A tyrosine lies in the middle of this site, on a helical surface of the cell division protein ZapA from a Bacteroidales bacterium, with a lysine one turn away and greasy side chains alongside. The binder is a nanobody. All the structures here are models, and every effect on binding is an estimate that no experiment has checked.

The target sequence is: MPAQTKHSITLKIGGKEYTLVATQESEHYMRVAAEKINAMLADYDSKYPDQTLADKLVFVALTNTISMLVAKKGLAQNTDEAAKLEKELKAYLNKIETNR

The starting nanobody is: QVQLVESGGGLVQAGGSLRLSCAVSGRNFSNYAVGWFRQAPGKEREFVATISWILGNTLYADSVKGRFTISRDTAKNMVFLQMNSLKIEDTALYYCAVSPLGFFFRKPREADYDYWGQGTQVTVSS

Co-folded model of the target and the binder:
């Protein structure tokens, strides 16, 4: 496809609205992310009505960042396993090619 | 939607050990904590221990520190409570519970946990 078309969307996060630039591709992720952040904030709001939004957002950010780091570690491990299999296949194919 | 099944309770002599298990099923738990609470006869249900699902960070009630160890196996969706040096006052119905919170501002309370198991009885005899 040629360059993606940009447009404005409005996200509501923590009771505040944000007007952001999005593409067709990024809009879905941005809306789903806002929904997940708001769901986590609602859980904190119900249990800690006396805590600030800023402090609740710190715990939301910690949780999501940790989840991302754990997911990246898992992906790196799968990539290493695929690379090992590729090496084994190349070694096997080289044996076949050098066979008499 | 979340289901919790405790096991491993029983009768044990003071100074002995037991290991409780909690099978957790339902939705993805990467953003939750799993904890143990207990209720002795005639008393309110009290916090024992909790573990964050993704990091494995733990918190313990003062009364069990050094004696109890909470752990989890994320691959098997299991949480465990290893109870050592058991005392008569540890006699209670032990509940497994799930909180939507991965981090707590203060000592976990019963109200912080939304899903509960049926409980498993631990009885410590002299």

Numbering runs sequentially along each chain, with no antibody scheme. That central tyrosine is the target's Tyr44, and the binder meets it with CDR3: Leu101 and Phe105 rest against it, and Phe103 makes a backbone hydrogen bond to it. From CDR2, Ile54 and Leu55 reach the target's Val70 and Ile66. Each variant is built on the best design so far, the template, and compared with it. Mutated residues are always the binder's.

Leu55 to Arg, Phe105 to Tyr and Asp114 to Asn together leave the predicted hold on the target far looser. Leu55 had covered the target's Ile66, Phe105 had filled a pocket lined by Tyr44, Tyr48, Gln51, Asp55, Lys56 and Phe59, and Asp114, in CDR3, had formed a salt bridge with Lys47. The variant cannot be placed reliably, so the loss could come from added polarity at either greasy contact or from the missing charge.

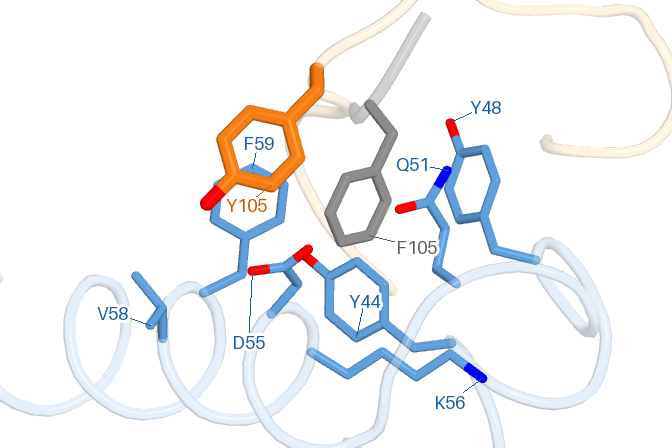
Phe105 to Tyr, laid onto the template's pose near the target's Tyr44, Tyr48 and Phe59, with the old side chain gray, the new one orange and target residues blue. Only one of the repeated predictions is pictured each time, with dashes for its possible hydrogen bonds; the text follows the consensus of the predictions, so the two can differ.

Introduced into the template, Pro100 to Lys, Gly102 to Gln and Ala111 to Gly, all in CDR3, produce a predicted gain in binding. Proline lay against the target's Asp43 and Lys47; lysine keeps only Asp43, where a positive charge may be welcome. Gln102 grazes Thr63, whereas glycine grazed Tyr44. Position 111 loses its backbone hydrogen bond to Lys47, and the binder's Arg106 loses its salt bridge with Asp50. The contacts don't really explain the gain, but all three mutations are carried forward.

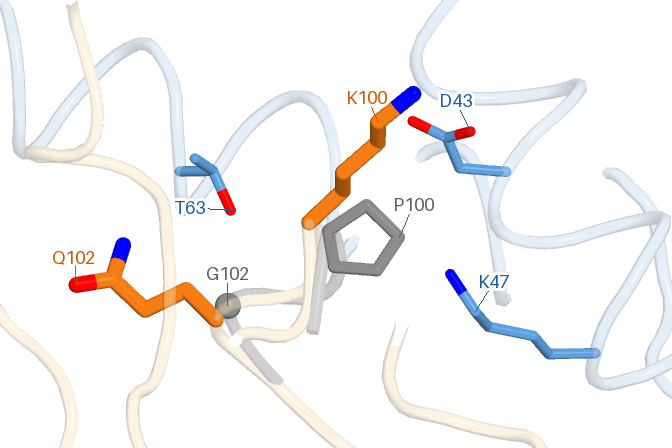
Pro100 to Lys and Gly102 to Gln, with the target's Asp43, Lys47 and Thr63.

Following Phe105 to Tyr, Gly111 to Leu and Asp114 to Gln, predicted binding is greatly reduced. No dependable pose emerges. The pocket residue again gains a hydroxyl and the acid paired with the target's Lys47 is again neutralized, while leucine adds bulk where glycine only brushed that lysine. Any of these could be responsible.

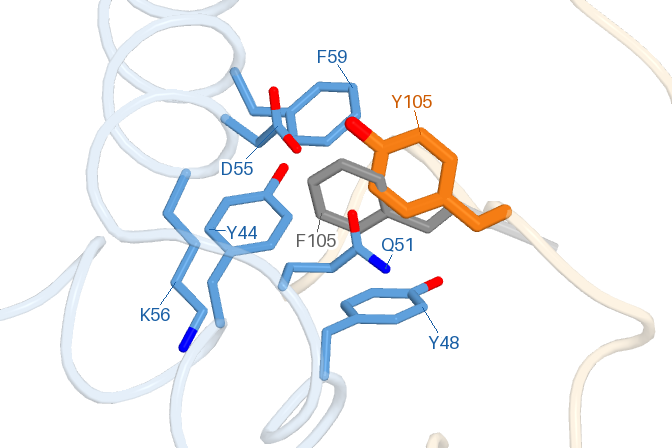
Phe105 to Tyr, with the target's Tyr44, Tyr48, Gln51, Asp55, Lys56 and Phe59.

Phe103 to Leu renders the binder far less potent at binding in the prediction. The ring had spread across the target's Phe59, Leu62, Thr63 and Ile66, and without it the model finds no convincing placement. Leucine is hydrophobic too, so I infer that this patch needs the reach or flat face of the ring.

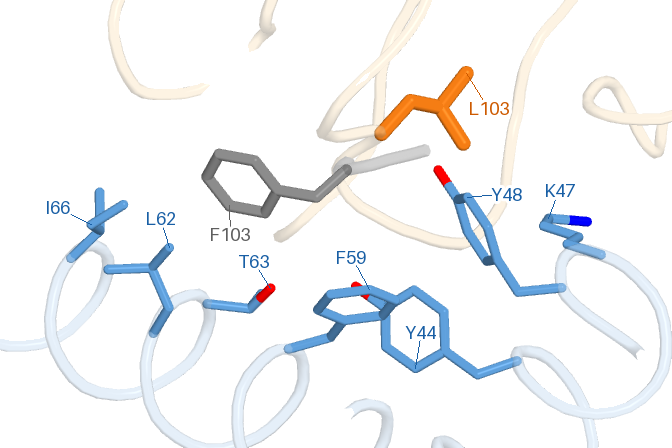
Phe103 to Leu, with the target's Tyr44, Phe59, Leu62, Thr63 and Ile66.

For the Leu101 to Lys variant, the computed strength of binding shrinks sharply. Leucine sat among the target's Asp43, Tyr44, Lys47 and Tyr48. The new pose is uncertain, but a positive charge would probably be uncomfortable in a partly buried spot beside Lys47.

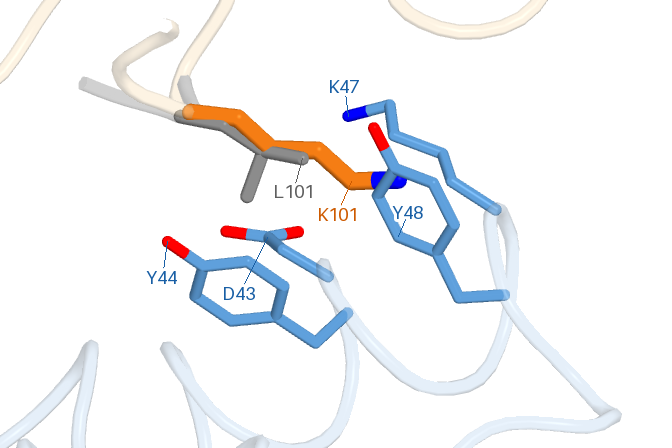
Leu101 to Lys, laid onto the template's pose beside the target's Asp43, Tyr44, Lys47 and Tyr48.

Leu101 to Val leaves the predicted hold about as it was. Valine still touches the target's Tyr44 and Lys47, though it no longer reaches Asp43 or Tyr48. Set beside the lysine result, this suggests that nonpolar character matters more here than length. The template keeps leucine.

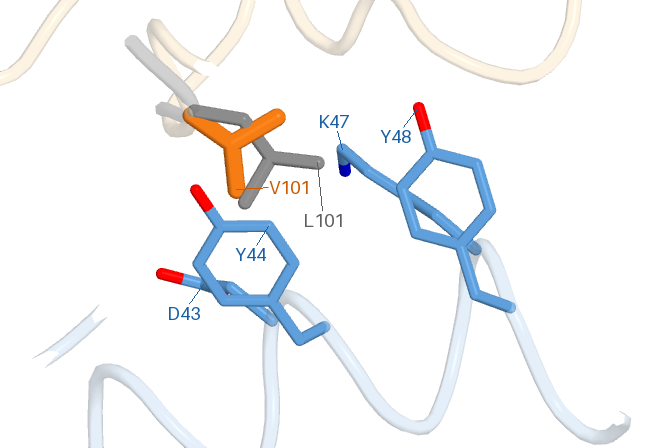
Leu101 to Val, with the target's Asp43, Tyr44, Lys47 and Tyr48.

In the same template, Arg106 to Gly in CDR3 produces a modeled gain in binding. Arginine leaned on the target's Tyr48, and glycine makes no lasting contact, but its neighbors pick up new ones. The binder's Arg109 now lies against Tyr48 and hydrogen bonds to the backbone of Lys47, and its Asp112 hydrogen bonds to Tyr48, although Leu101 slips off Asp43. Removing the long side chain probably gives the loop room or freedom to settle around Tyr48. Gly106 joins the template.

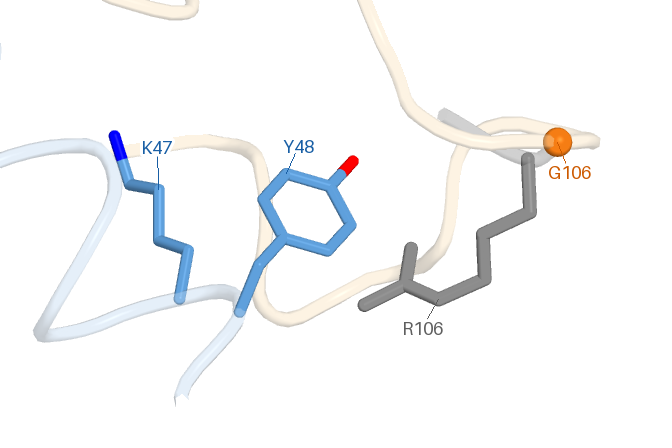
Arg106 to Gly, with the target's Lys47 and Tyr48.

After Lys100 to Gln, Phe105 to His and Asp112 to Glu, binding is expected to be much reduced. Lys100 had been only just in touch with the target's Asp43, whereas Phe105 filled its pocket and Asp112 hydrogen bonded to Tyr48 and, through a backbone bond, to Lys47. With no trustworthy pose, I can only suspect the smaller, more polar histidine ring; the longer acid or lost charge may also count.

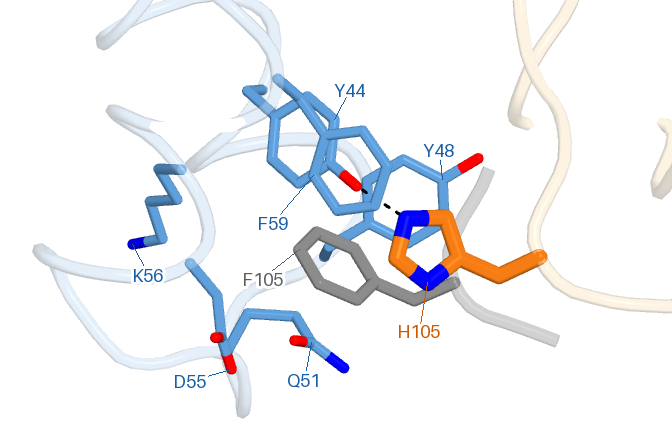
Phe105 to His, with the target's Tyr44, Tyr48, Gln51, Asp55, Lys56 and Phe59.

Asn31 to Gly in CDR1, with Arg109 to Phe and Asp112 to Gln, makes the binder a far less potent one in the model. Position 31 keeps only a faint touch on the target's Thr63. Phe109 hardly reaches Lys47 and leaves Tyr48, while Gln112 lies against both without the aspartate's hydrogen bonds. Leu101 gains contact with Tyr48, but the loss of polar bonds at this edge plausibly outweighs that.

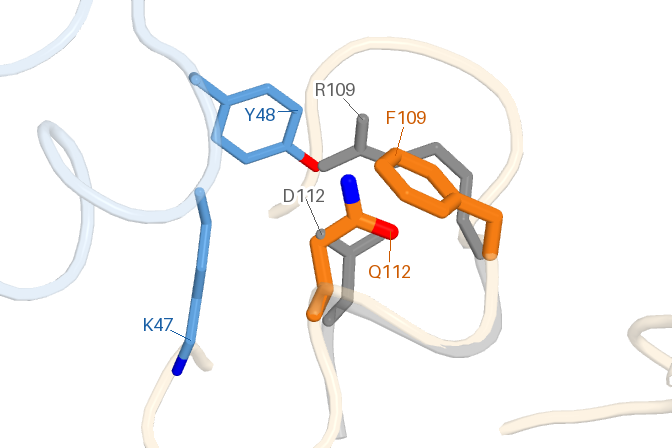
Asp112 to Gln and Arg109 to Phe, with the target's Lys47 and Tyr48.

For the variant with Asn31 to Leu, Lys100 to Arg and Gly111 to Ala, the predicted strength of binding grows. Arg100 forms a salt bridge with the target's Asp43, which lysine only skimmed, despite coming near the like charge of Lys47. Leu31 gives up Thr63, but the binder's Tyr32 and Gln102 now rest on it. Ala111, the original residue restored, just brushes Lys47 as glycine did. The salt bridge is an attractive explanation, though it is not tested alone. All three enter the template.

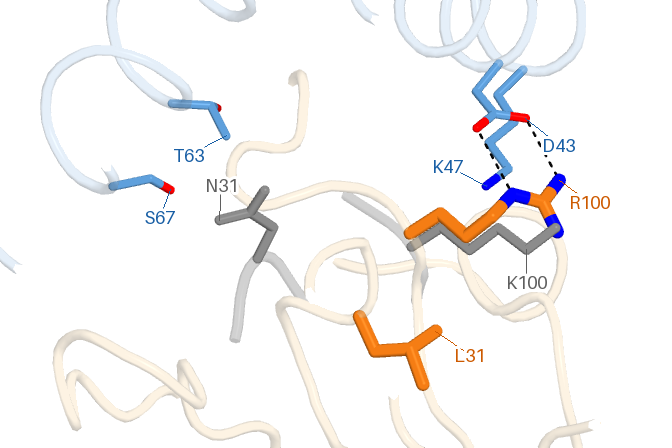
Lys100 to Arg and Asn31 to Leu, with the target's Asp43, Lys47, Thr63 and Ser67.

Ile54 to Leu, Phe103 to Tyr and Phe105 to Tyr leave the modeled grip much looser. Leu54 extends from the target's Val70 to Ile66 and Ser67, but Tyr103 loses Ile66. Tyr105 hydrogen bonds to the backbone of Asp55 while giving up close packing with that residue and Lys56. The binder's Tyr32 and Gln102 also leave Thr63, though Leu101 gains Asp43 and Tyr48. The hydroxyls may keep the rings from seating fully, at a cost the new contacts do not repay.

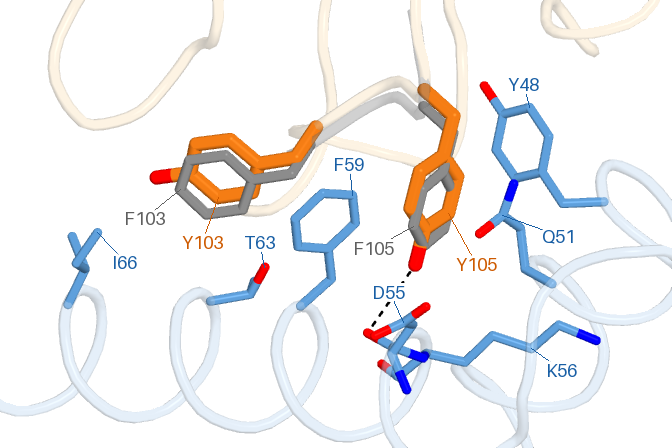
Phe105 to Tyr and Phe103 to Tyr, with the target's Tyr48, Asp55, Lys56, Phe59 and Ile66.

Introduced together, Phe104 to Leu, Arg109 to Ala and Asp114 to Asn produce a large predicted loss in binding. Phe104, in CDR3, had only glancing contact with the target's Tyr48 and Phe59. The other two mutations remove side chains that held Lys47 by its backbone and by its charge. That seems the likelier cause, but the pose is unresolved, and Phe104 could be supporting the loop's shape.

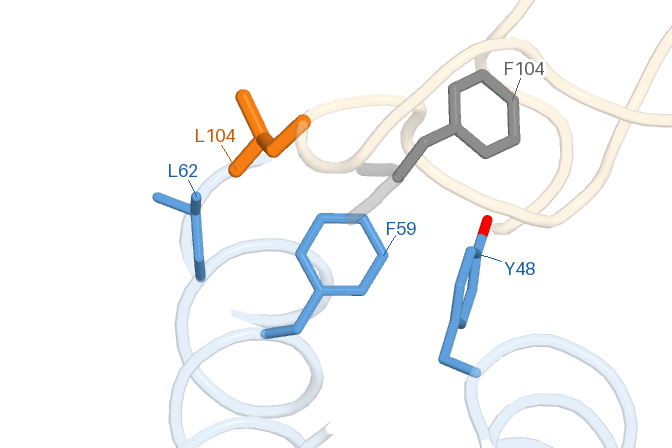
Phe104 to Leu, with the target's Tyr48, Phe59 and Leu62.

With Leu101 to Ile, Phe103 to Val and Phe105 to Tyr, computed binding is greatly reduced. Ile101 keeps the target's Tyr44 and Lys47 and adds Tyr48, and the binder's Ile54 picks up Ser67. But Val103 falls short of Thr63 and Ile66, and Tyr105 loses Tyr44, Asp55 and Lys56. Both keep their backbone hydrogen bonds, which points to poorer side-chain packing as the probable trouble.

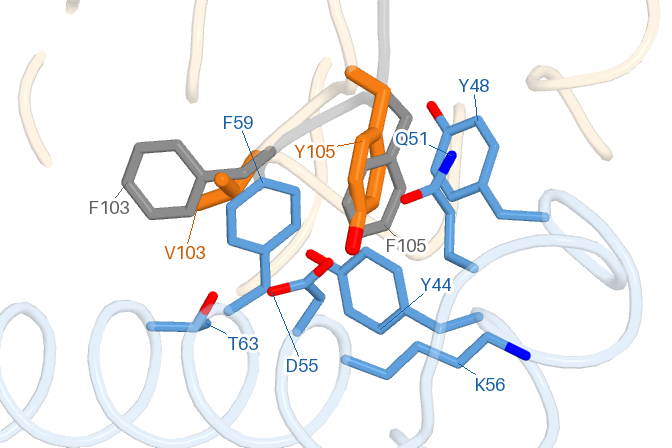
Phe105 to Tyr and Phe103 to Val, with the target's Tyr44, Asp55, Lys56, Phe59 and Thr63.

Phe105 to Leu, Arg109 to Ala and Asp114 to Asn render the binder far less potent, by prediction. This takes the ring from between the target's Tyr44, Tyr48 and Phe59 along with both partners of Lys47, and no credible pose remains. The mutations at 109 and 114 have already appeared in a much poorer variant that kept Phe105, so this says little about leucine itself.

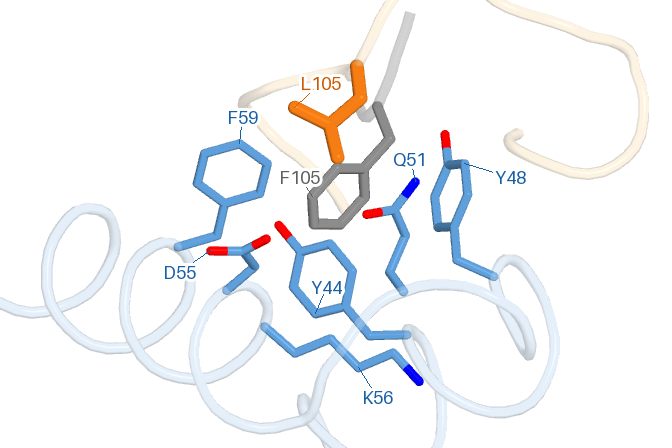
Phe105 to Leu, laid onto the template's pose among the target's Tyr44, Tyr48 and Phe59.

For Phe103 to Leu, now on the template carrying Arg100, the expected strength of binding shrinks. The drop is less severe than before, and this time there is a pose to read. Leucine keeps the backbone hydrogen bond to the target's Tyr44 and touches Phe59 and Leu62, but misses Thr63 and Ile66; the binder's Gln102 also leaves Thr63. That supports the idea that the ring is needed to span the patch.

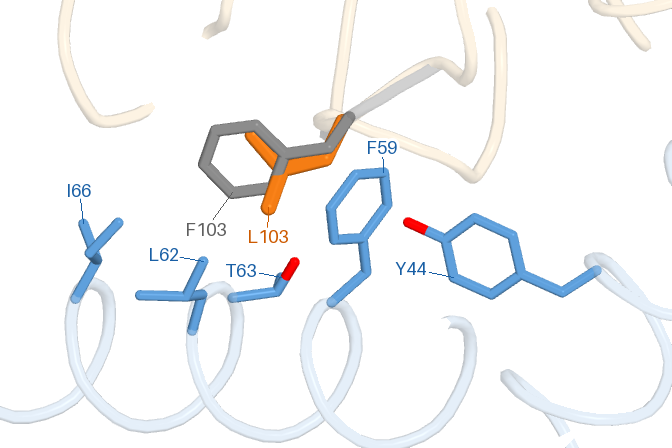
Phe103 to Leu, with the target's Tyr44, Phe59, Leu62, Thr63 and Ile66.

Tyr32 to Ser in CDR1 leaves the predicted hold essentially unchanged. Tyrosine lay on the target's Met40 and Thr63, and serine keeps neither. The binder's Gln102 comes off Thr63 while Leu101 regains Asp43. These rim contacts apparently add little, and the template retains tyrosine.

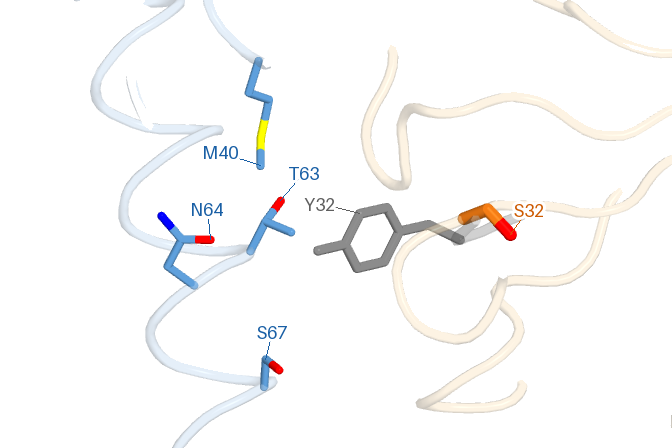
Tyr32 to Ser, with the target's Met40, Thr63, Asn64 and Ser67.

Placed in the template, Tyr32 to Arg, Arg100 to Lys and Asp114 to Tyr produce a large computed loss in binding. The model cannot settle on a placement. A charge replaces the ring beside the target's Met40, and the residues forming salt bridges with Asp43 and Lys47 both change. Since lysine served at 100 in earlier templates, I suspect the other two mutations more.

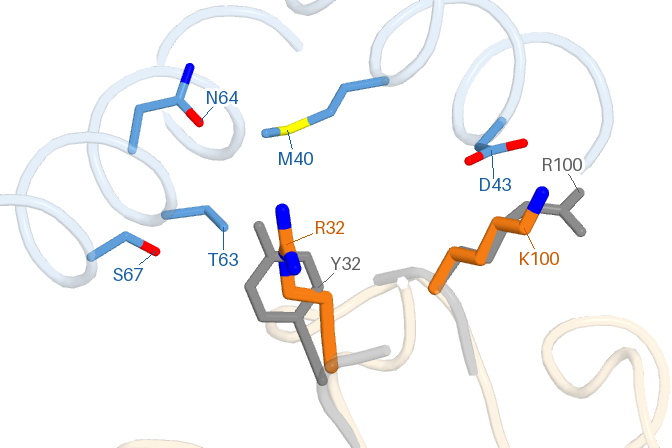
Tyr32 to Arg and Arg100 to Lys, with the target's Met40, Asp43 and Thr63.

Following Tyr32 to Ser, Phe103 to His and Asp112 to Tyr, predicted binding is much reduced. Again the pose is unreliable. Ser32 was tolerated alone, so suspicion falls on the polar histidine facing the target's Phe59, Leu62 and Ile66, and on the bulky tyrosine replacing an acid that hydrogen bonded to Tyr48.

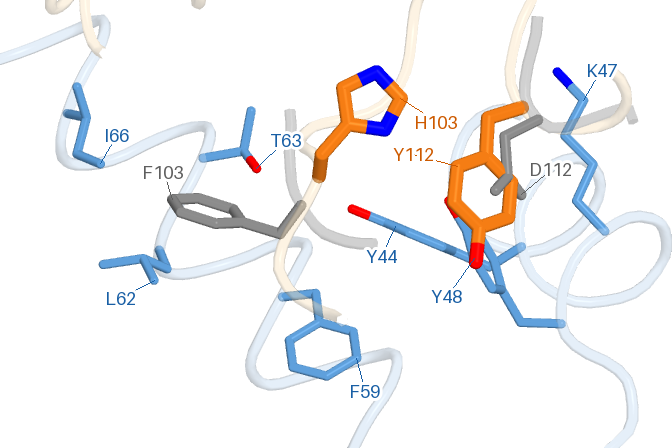
Phe103 to His and Asp112 to Tyr, with the target's Tyr44, Tyr48, Phe59, Leu62 and Ile66.

The best design overall is the template carrying Asn31 to Leu, Pro100 to Arg, Gly102 to Gln and Arg106 to Gly. It is predicted to bind far better than the starting nanobody, though its modeled interface is only moderately certain.

Its sequence is: QVQLVESGGGLVQAGGSLRLSCAVSGRNFSLYAVGWFRQAPGKEREFVATISWILGNTLYADSVKGRFTISRDTAKNMVFLQMNSLKIEDTALYYCAVSRLQFFFGKPREADYDYWGQGTQVTVSS

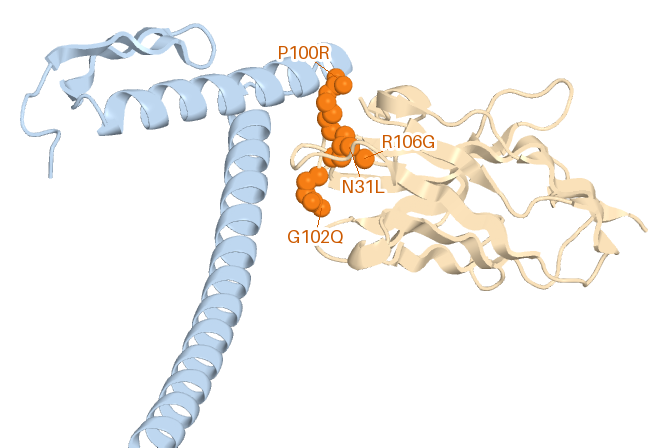
The whole final complex, with the target pale blue, the binder pale orange and the side chains that differ from the start as orange spheres.

The predictions favor a binder that sets two phenylalanines from CDR3 into this surface. Phe103 spans the target's Phe59, Leu62, Thr63 and Ile66, and shortening it to leucine is enough to weaken modeled binding. Phe105 fills the pocket bounded by Tyr44, Tyr48 and Phe59; every variant replacing it fares much worse, although each carries other mutations too. Position 101 suits a nonpolar side chain such as leucine or valine, and the best design keeps greasy residues at 54 and 55 against the target's Val70 and Ile66.

Around that core, the models favor matched polar partners: arginine at 100 for the target's Asp43, aspartate at 114 for Lys47, and Arg109 and Asp112 hydrogen bonding to the Lys47 backbone and Tyr48. The evidence for these comes from combined mutations, whereas glycine at 106 improves the prediction by itself, and position 32 tolerates serine. What the predictions advise against is a smaller or more polar residue in either phenylalanine position, a lysine at 101, and stripping away the polar contacts around the target's Lys47 and Tyr48.